Side-chain replacements at an antibody interface with a Bacteroidaceae protein

A loop proline, flanked by aspartates and contacted by both antibody chains, was the most distinctive residue of the site. It belonged to the target, a phosphotyrosine protein phosphatase I domain-containing protein from Bacteroidaceae. All structures and effects on binding described here came from prediction, not from experiment.

The target sequence was: MITEQYVSFGTAKLLKKAGFDEVCATFYSSKEGAPVLLHSRNSELEKKHYSRPTQALAARWLREVHGLNISACFNSNTYKSAVKGWFYMREDTNRNDPDSVYCDIQDYESYEAAFEAGLQKALKLIIKNKEQ

The starting antibody Fv was: VH: QVQLTESGPGLVAPSQSLSITCTVSGFSLTDYDVHWVRQPPGKGLEWLVVIEDDGTTYYNSALKSRLSISKDNSKSQVFLKMNSLQTDDTAMYYCARGRSAGYWGQGTTLTVSS VL: DIELTQSPATLSVTPGDSVSLSCRASQSLRKNLHWYQQKSHESPRLLIKYASHRNSGIPSRFSGSGSGTDFTLSINSVETEDFGMYFCQQSFSYPYTFGGGTKLEIK

The predicted pose of the binder on its target:
Amino acid sequence: MITEQYVSFGTAKLLKKAGFDEVCATFYSSKEGAPVLLHSRNSELEKKHYSRPTQALAARWLREVHGLNISACFNSNTYKSAVKGWFYMREDTNRNDPDSVYCDIQDYESYEAAFEAGLQKALKLIIKNKEQ
Amino acid sequence: QVQLTESGPGLVAPSQSLSITCTVSGFSLTDYDVHWVRQPPGKGLEWLVVIEDDGTTYYNSALKSRLSISKDNSKSQVFLKMNSLQTDDTAMYYCARGRSAGYWGQGTTLTVSS
Amino acid sequence: DIELTQSPATLSVTPGDSVSLSCRASQSLRKNLHWYQQKSHESPRLLIKYASHRNSGIPSRFSGSGSGTDFTLSINSVETEDFGMYFCQQSFSYPYTFGGGTKLEIK
């Protein structure tokens, strides 16, 4: 069965720290617990509760609010006994310099795993810039 | 505006040591990698070494025994040293910023000759 | 070390021609491949980063494509200022390496 892909607990924590405050249908109350069904936003939640967006909503927020575009790509030169993998790229659409693009050198088991890694890296960069 | 500028001795005798400085402006060395690349006259480009934003270094293994790199973040300077110079070390030496080196210095010529 | 093989070594063309330059890697780079132009007595100039992303200020007649091991730099309608050397460079793993270059010259 194919279902919507939601951000992990770790990514949800990074999202809150980075200032994500869009309305979501569910939130994480703990790392191990089932998501809680309550339409809410991070600013309305307790300190250790984290909004649980889809990967798509998180990506759109990164793109529209921060100009960071995340792509997941298949490693097209993998065949036969070679390990199949996915990797991510990140593009800063607000910059016009050589460092506005990044391509990961690690492989991930799925599109969603590569995408998640890209989301997390983008969020960590946002958090680092805010703390400066 | 991002700028990198190399400065070095120009002419050096064989067996001596090279010391060149890359002075940067328009960005912080705590945020970006700086690479050294050389080009012998009429030849291609050879990557030498990087110092990353966090101070981690990686060397071209063919030259590792002769190279060292360091930086002073407060002075915006990156330092390259190379020992036991030979005539085939004659080249233009560049510093450049980033993995896709989009900003290069003008280069400094090193001639190794008796 | 990752070897980058550029072909052809020399490309002789008339202004207005369209050309393609090849860079082949000894192992997959994903998209960690960059293209530079270098004119006599100048520093390299970044044209294309990450296989296909045009650097700021680079004319739209320059484009890049490829991933993995096979990469192409294309120049639509070569202009007189485009003559010079072209190098590819990988940033997939240390040591970073450059291709041997393609000389683009007037016919």

Numbering ran sequentially along each chain, and residues without a heavy-chain or light-chain label belong to the target. Each mutant was made from, and compared with, the best design so far, termed the incumbent.

(1) The first mutant carried methionine in place of light-chain Ser56, which lay against target Asn96 from CDR-L2. It was predicted to be an improved binder and became the incumbent. Methionine reached Asp97 as well as Asn96, suggesting that its greater length covered more of the loop.

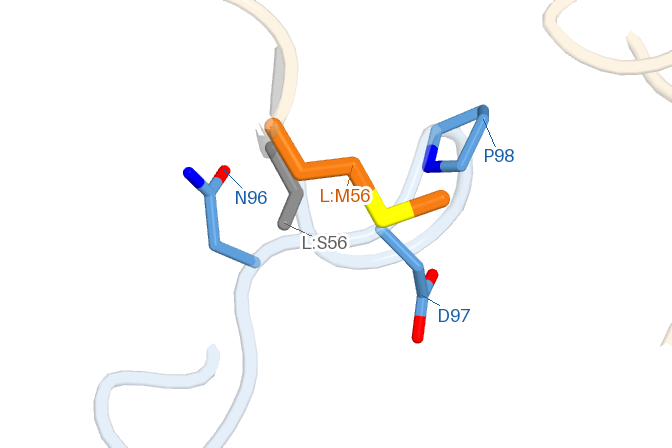
Light-chain Ser56 (gray) and its methionine replacement (orange), with target Asn96, Asp97 and Pro98 (blue). Dashes in these pictures mark polar contacts in a single prediction; only those that persist from model to model count as bonds in the text.

(2) Aspartate was put in place of light-chain Tyr50, a CDR-L2 residue resting on target Val101, Tyr102 and Cys103. This was expected to make binding far weaker. No reliable complex emerged, perhaps because a small, charged group could not cover this largely nonpolar strand.

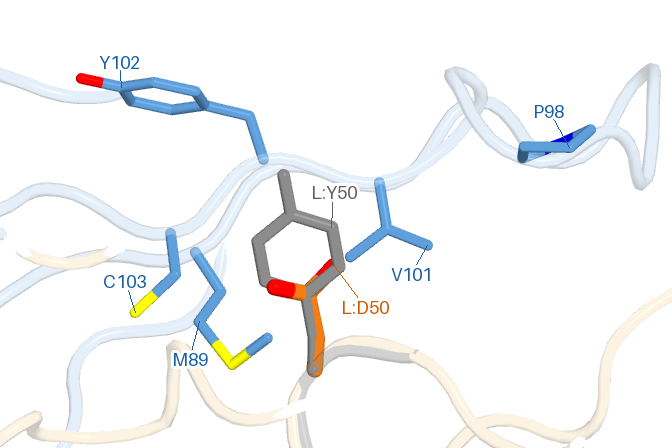
Aspartate in place of light-chain Tyr50, overlaid on the earlier pose beside target Val101, Tyr102 and Cys103.

(3) Lysine in place of heavy-chain Arg99 (CDR-H3) accompanied phenylalanine in place of light-chain Lys31 (CDR-L1). Previously, the arginine had grazed target Tyr102, and the light-chain lysine had touched Phe87 and Met89. The mutant was predicted to outbind the incumbent by a wide margin, and both replacements were kept. The new lysine settled against Tyr102, the phenylalanine added Cys103, and heavy-chain Thr30 and Asp31 engaged Lys128, the aspartate also bonding to Gln132. An aromatic ring plausibly suited the hydrophobic patch, although neither replacement was tested alone.

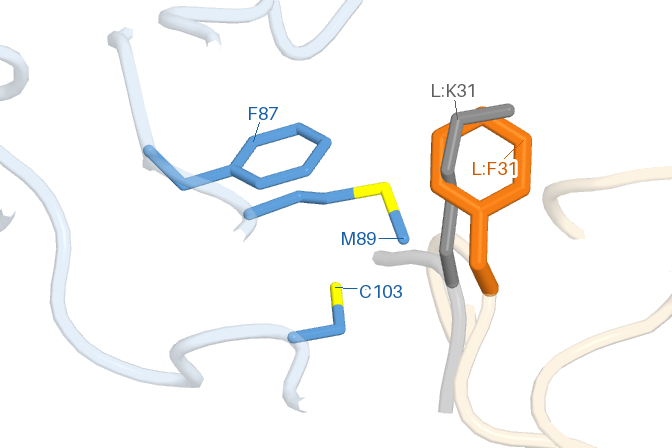
Phenylalanine in place of light-chain Lys31, with target Phe87, Met89 and Cys103.

(4) Serine in place of light-chain Arg30 (CDR-L1) was paired with valine in place of light-chain Ser91 (CDR-L3), which lacked persistent contacts. The arginine had lain against target Phe87 and Ile105, hydrogen-bonded to the backbone from Asp104 to Gln106, and formed a salt bridge with Asp107. Predicted recognition was far poorer, with no dependable binding geometry. Loss of the arginine's network was a likely cause, though valine may have contributed.

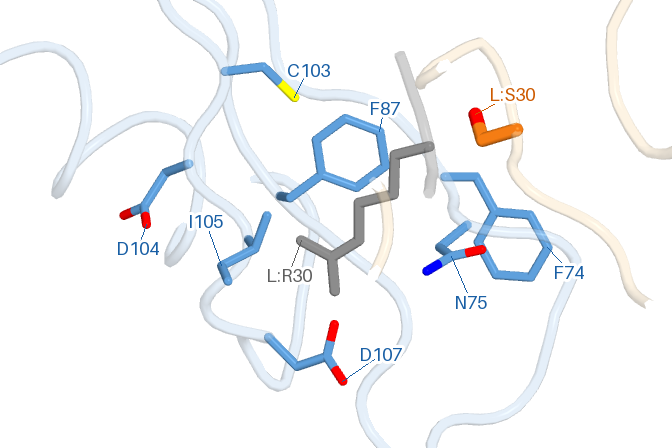
Serine in place of light-chain Arg30, with target Phe87, Ile105 and Asp107.

(5) Glycine in place of light-chain Phe31, which covered target Phe87, Met89 and Cys103, came with threonine in place of the noncontacting light-chain Ser91. The mutant was modelled as a severely compromised binder. Glycine only brushed the patch, threonine made no lasting contact, and the heavy-chain bonds to Lys128 and Gln132 disappeared. Light-chain Tyr50 and His53 picked up Met89, apparently without making up for the missing ring.

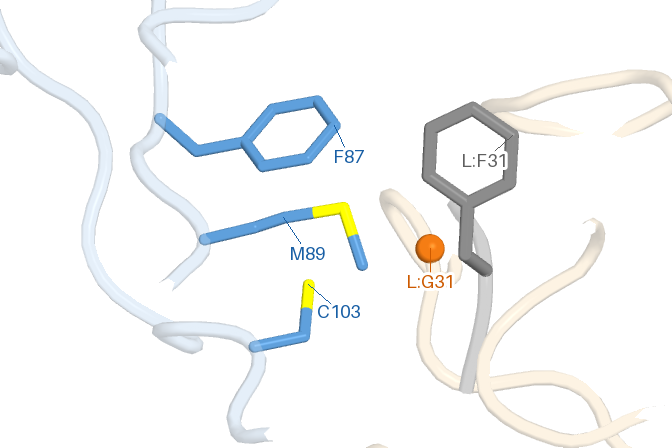
Glycine in place of light-chain Phe31, with target Phe87, Met89 and Cys103.

(6) Tryptophan stood in place of heavy-chain Asp31, the CDR-H1 partner of target Lys128 and Gln132, and tyrosine in place of light-chain Arg30, which bonded to the Asp104 to Asp107 loop. Together they were expected to weaken binding greatly, and the antibody could not be placed with confidence. Each removed a salt-bridging charge, so either could have been responsible.

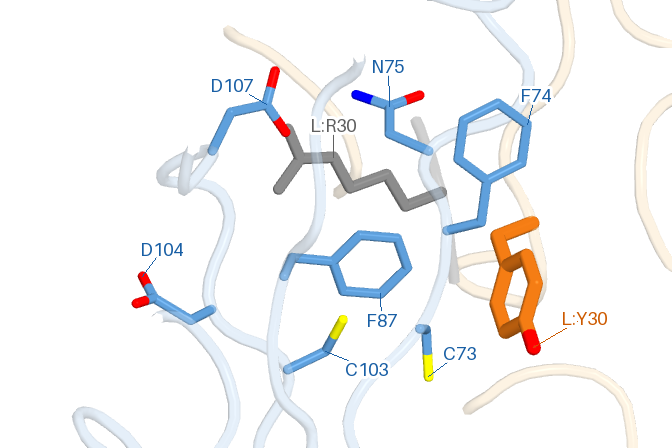
Tyrosine in place of light-chain Arg30, with target Phe87, Asp104 and Asp107.

(7) Histidine in place of light-chain Phe31, on the target's Phe87 patch, was combined with serine in place of light-chain Met56, which touched Asn96 and Asp97. This binder was predicted to underperform the incumbent. Histidine kept the ring's partners, whereas serine lost Asp97 and a backbone hydrogen bond to Asn96. Undoing the first replacement probably cost something, as might the more polar ring.

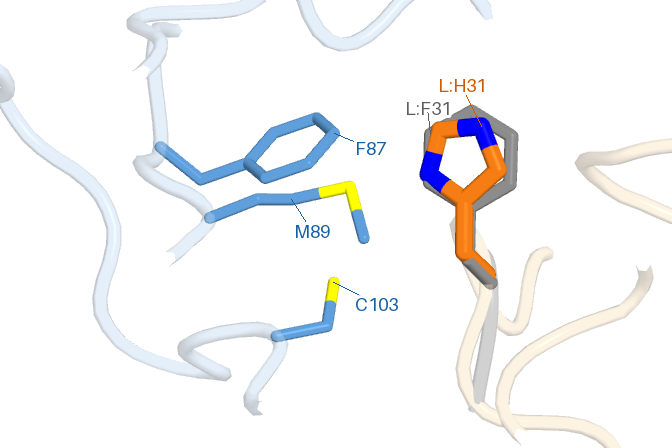
Histidine in place of light-chain Phe31, with target Phe87, Met89 and Cys103.

(8) Lysine was introduced in place of heavy-chain Thr57, a CDR-H2 residue away from the target. Computed recognition was essentially intact, and the incumbent remained. Lysine also found no partner, which presumably explained the indifference.

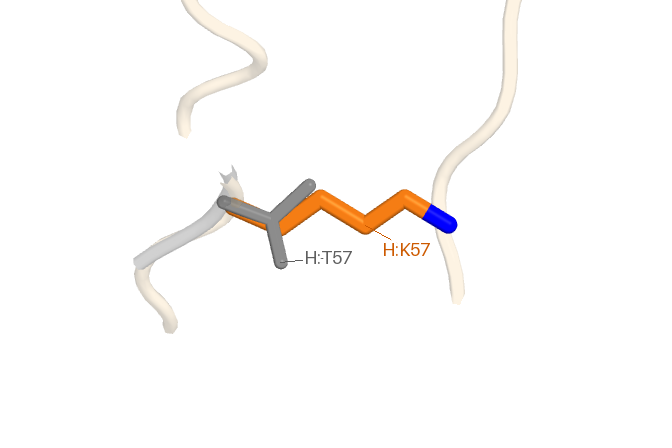
Lysine in place of heavy-chain Thr57, with no target residue near enough to draw.

(9) Histidine was tried in place of light-chain Tyr50, which spanned target Val101 to Cys103. The mutant behaved as a compromised binder in the prediction. Histidine gained a hydrogen bond to the Val101 backbone but lost Cys103, and heavy-chain contacts, including those to Tyr102 and Gln132, lapsed. As with aspartate, a smaller side chain seemed unable to cover the strand.

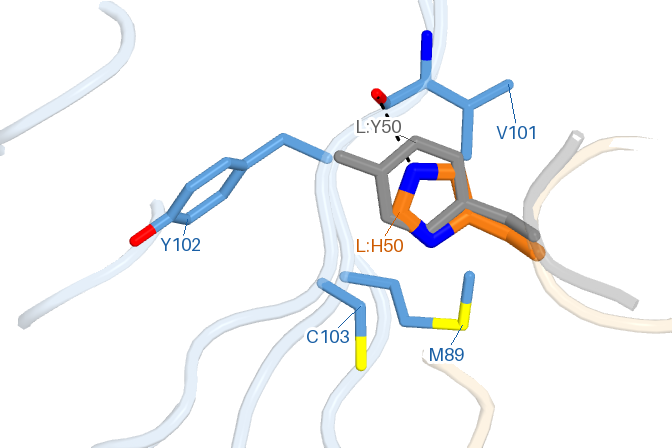
Histidine in place of light-chain Tyr50, with target Val101, Tyr102 and Cys103.

(10) CDR-H3 received alanine in place of heavy-chain Gly98, which skimmed target Asp99, and glutamate in place of heavy-chain Ser100, which hydrogen-bonded to the Pro98 backbone. Adding both was expected to make binding much weaker. No convincing pose was found. Repulsion between glutamate and the acidic loop, or crowding by the added methyl group, could have been the cause.

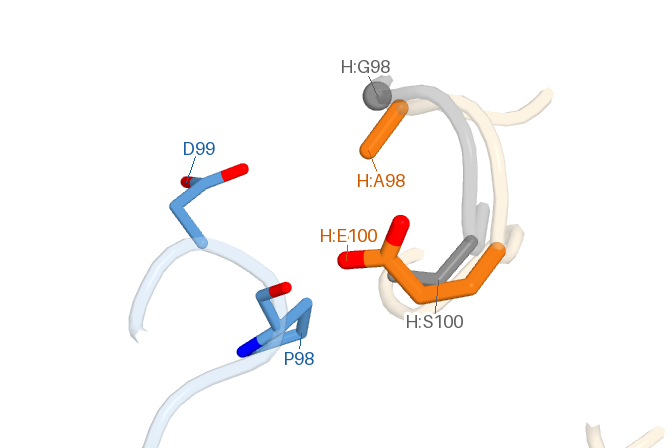
Glutamate in place of heavy-chain Ser100 and alanine in place of heavy-chain Gly98, with target Pro98 and Asp99.

(11) Alanine in place of heavy-chain Ser100 removed the hydroxyl that bonded to target Pro98. The binder was predicted roughly to match the incumbent, which was retained. Alanine scarcely reached Pro98, while light-chain His53 came to rest against Glu91. The hydrogen bond thus appeared dispensable, and its loss alone was unlikely to explain the preceding result.

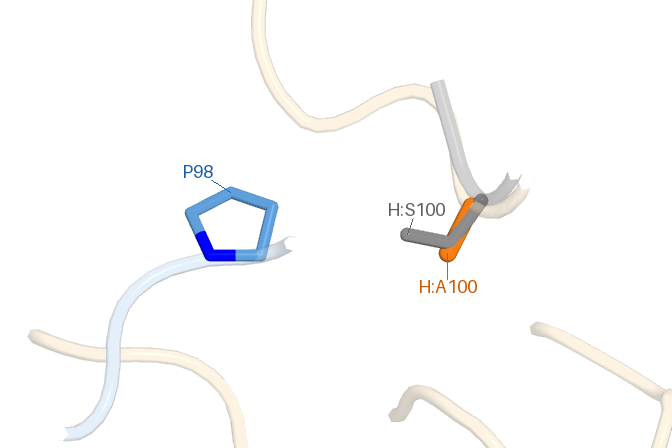
Alanine in place of heavy-chain Ser100, with target Pro98.

(12) Leucine in place of light-chain Arg30, the partner of target Phe87 and the Asp104 to Asp107 loop, was tested alone. Modelled recognition was far poorer. Leucine touched Asn75, Phe87 and Ile105 but formed none of the arginine's polar bonds, and heavy-chain contacts with Lys128 and Tyr102 were lost. Consistent with the serine and tyrosine mutants, the position seemed to need arginine's charge and hydrogen-bond donors.

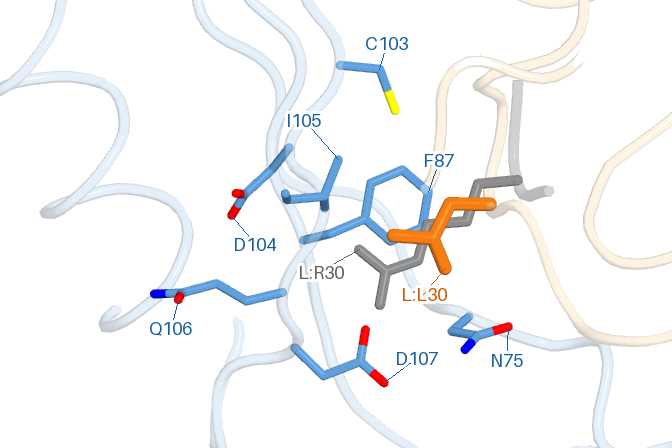
Leucine in place of light-chain Arg30, with target Asn75, Phe87, Ile105 and Asp107.

(13) CDR-H1 received aspartate in place of heavy-chain Thr30, whose backbone bonded to target Lys128, and leucine in place of heavy-chain Tyr32, which leaned on Asp99. The pair was expected to make little difference to binding and was not adopted. Both contacts survived, probably because one used only the main chain and the other needed no aromatic ring.

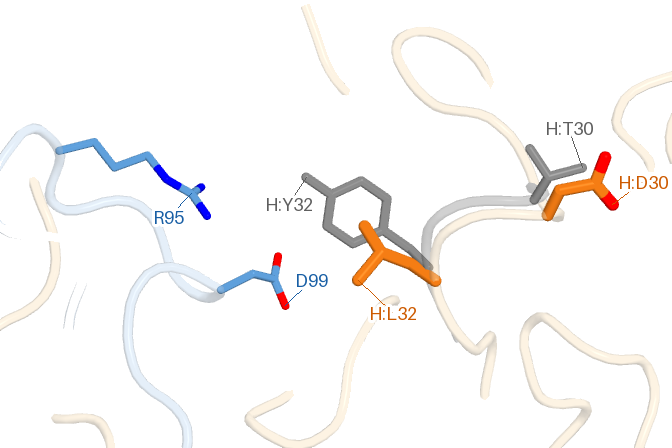
Leucine in place of heavy-chain Tyr32 and aspartate in place of heavy-chain Thr30, with target Arg95 and Asp99.

(14) Serine in place of heavy-chain Gly102 (CDR-H3), at the edge of target Pro98, accompanied glycine in place of light-chain Phe92 (CDR-L3), which covered Ile105. The binder was predicted to fall far short of the incumbent and had no well-defined pose. Lost hydrophobic contact or a disturbed CDR-H3 might have accounted for this.

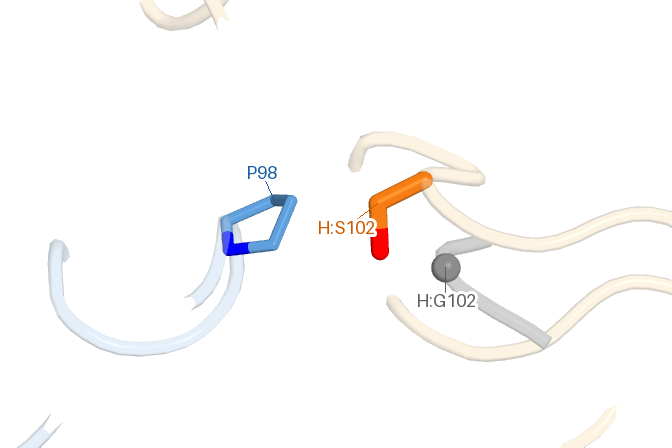
Serine in place of heavy-chain Gly102, with target Pro98.

(15) Serine was put in place of heavy-chain Asp54 (CDR-H2) and methionine in place of heavy-chain Ala101 (CDR-H3), neither of which had consistently touched the target. Predicted recognition was better, and this mutant became the incumbent. The new residues also lacked stable contacts, although light-chain Lys49 gained a hydrogen bond to the Asn96 backbone. The contacts offered no clear explanation for the gain.

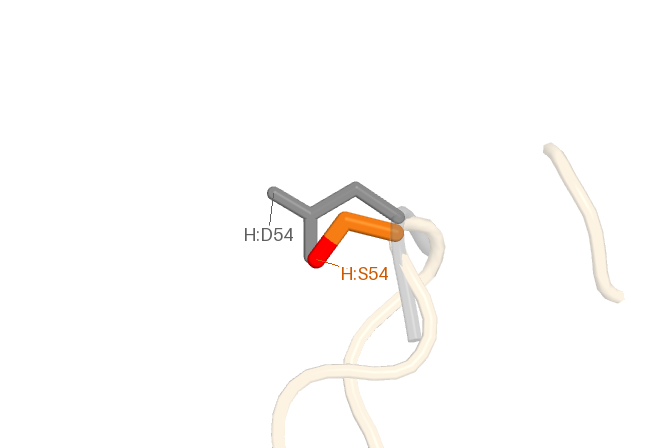
Serine in place of heavy-chain Asp54, with no target residue near enough to draw.

(16) Valine was introduced in place of light-chain Phe92, the neighbour of target Ile105. The mutant was computed to be a compromised binder. Valine hardly reached Ile105, and heavy-chain Asp31 lost its bond to Gln132. Taken with the earlier glycine, this suggested that the position needed reach as well as hydrophobicity.

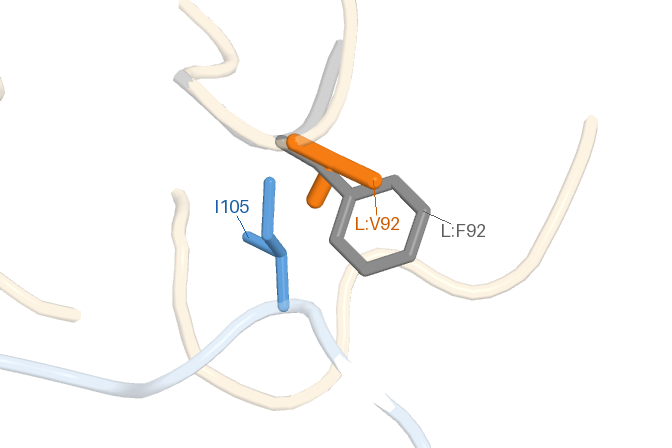
Valine in place of light-chain Phe92, with target Ile105.

(17) Lysine in place of heavy-chain Tyr32, which lay on target Asp99, was joined by tyrosine in place of light-chain Asn55 (CDR-L2), which lay on Pro98. These replacements were expected to make binding far weaker. Lysine formed a salt bridge with Asp99 and tyrosine added Asp97, yet heavy-chain Thr30, Asp31 and Lys99 lost their respective contacts with Lys128, Gln132 and Tyr102. Either replacement may have shifted the wider fit.

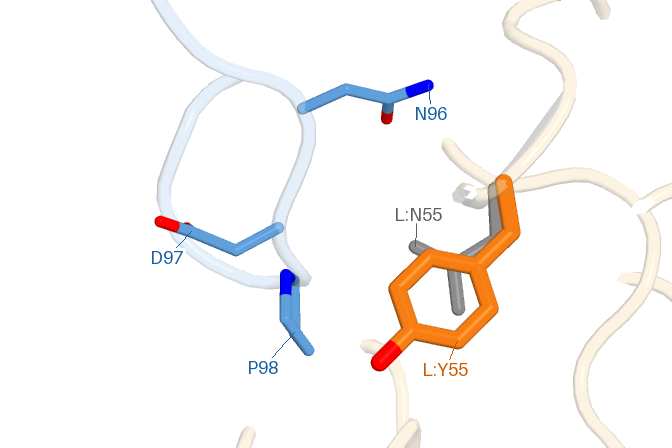
Tyrosine in place of light-chain Asn55, with target Asn96, Asp97 and Pro98.

Mutant 15 was the best design overall and was predicted to bind far better than the starting antibody, with a confidently modelled interface. It had acquired heavy-chain Ser54, Lys99 and Met101, and light-chain Phe31 and Met56.

Its sequence was: VH: QVQLTESGPGLVAPSQSLSITCTVSGFSLTDYDVHWVRQPPGKGLEWLVVIEDSGTTYYNSALKSRLSISKDNSKSQVFLKMNSLQTDDTAMYYCARGKSMGYWGQGTTLTVSS VL: DIELTQSPATLSVTPGDSVSLSCRASQSLRFNLHWYQQKSHESPRLLIKYASHRNMGIPSRFSGSGSGTDFTLSINSVETEDFGMYFCQQSFSYPYTFGGGTKLEIK

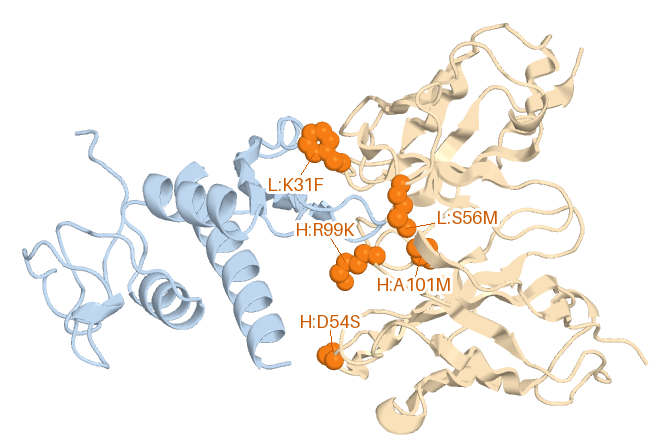
The final complex, with the target pale blue, the binder pale orange and the replaced side chains as orange spheres.

The predictions favored an interface carried largely by the light chain: arginine at light-chain position 30 for the target loop around Asp107, large aromatic rings at light-chain positions 31, 50 and 92 for the surface formed by Phe87, Met89, Val101, Cys103 and Ile105, and methionine at light-chain position 56 beside Asn96 and Asp97. The best designs also placed heavy-chain Asp31 against Lys128 and heavy-chain Lys99 against Tyr102, while heavy-chain Ser54 and Met101 helped as a pair for unclear reasons. The predictions disfavored removing the light-chain arginine, shrinking the aromatic rings and, less certainly, adding negative charge or replacing glycines in CDR-H3 near Pro98. A new hydrogen bond or salt bridge was not favored when it came at the expense of contacts elsewhere.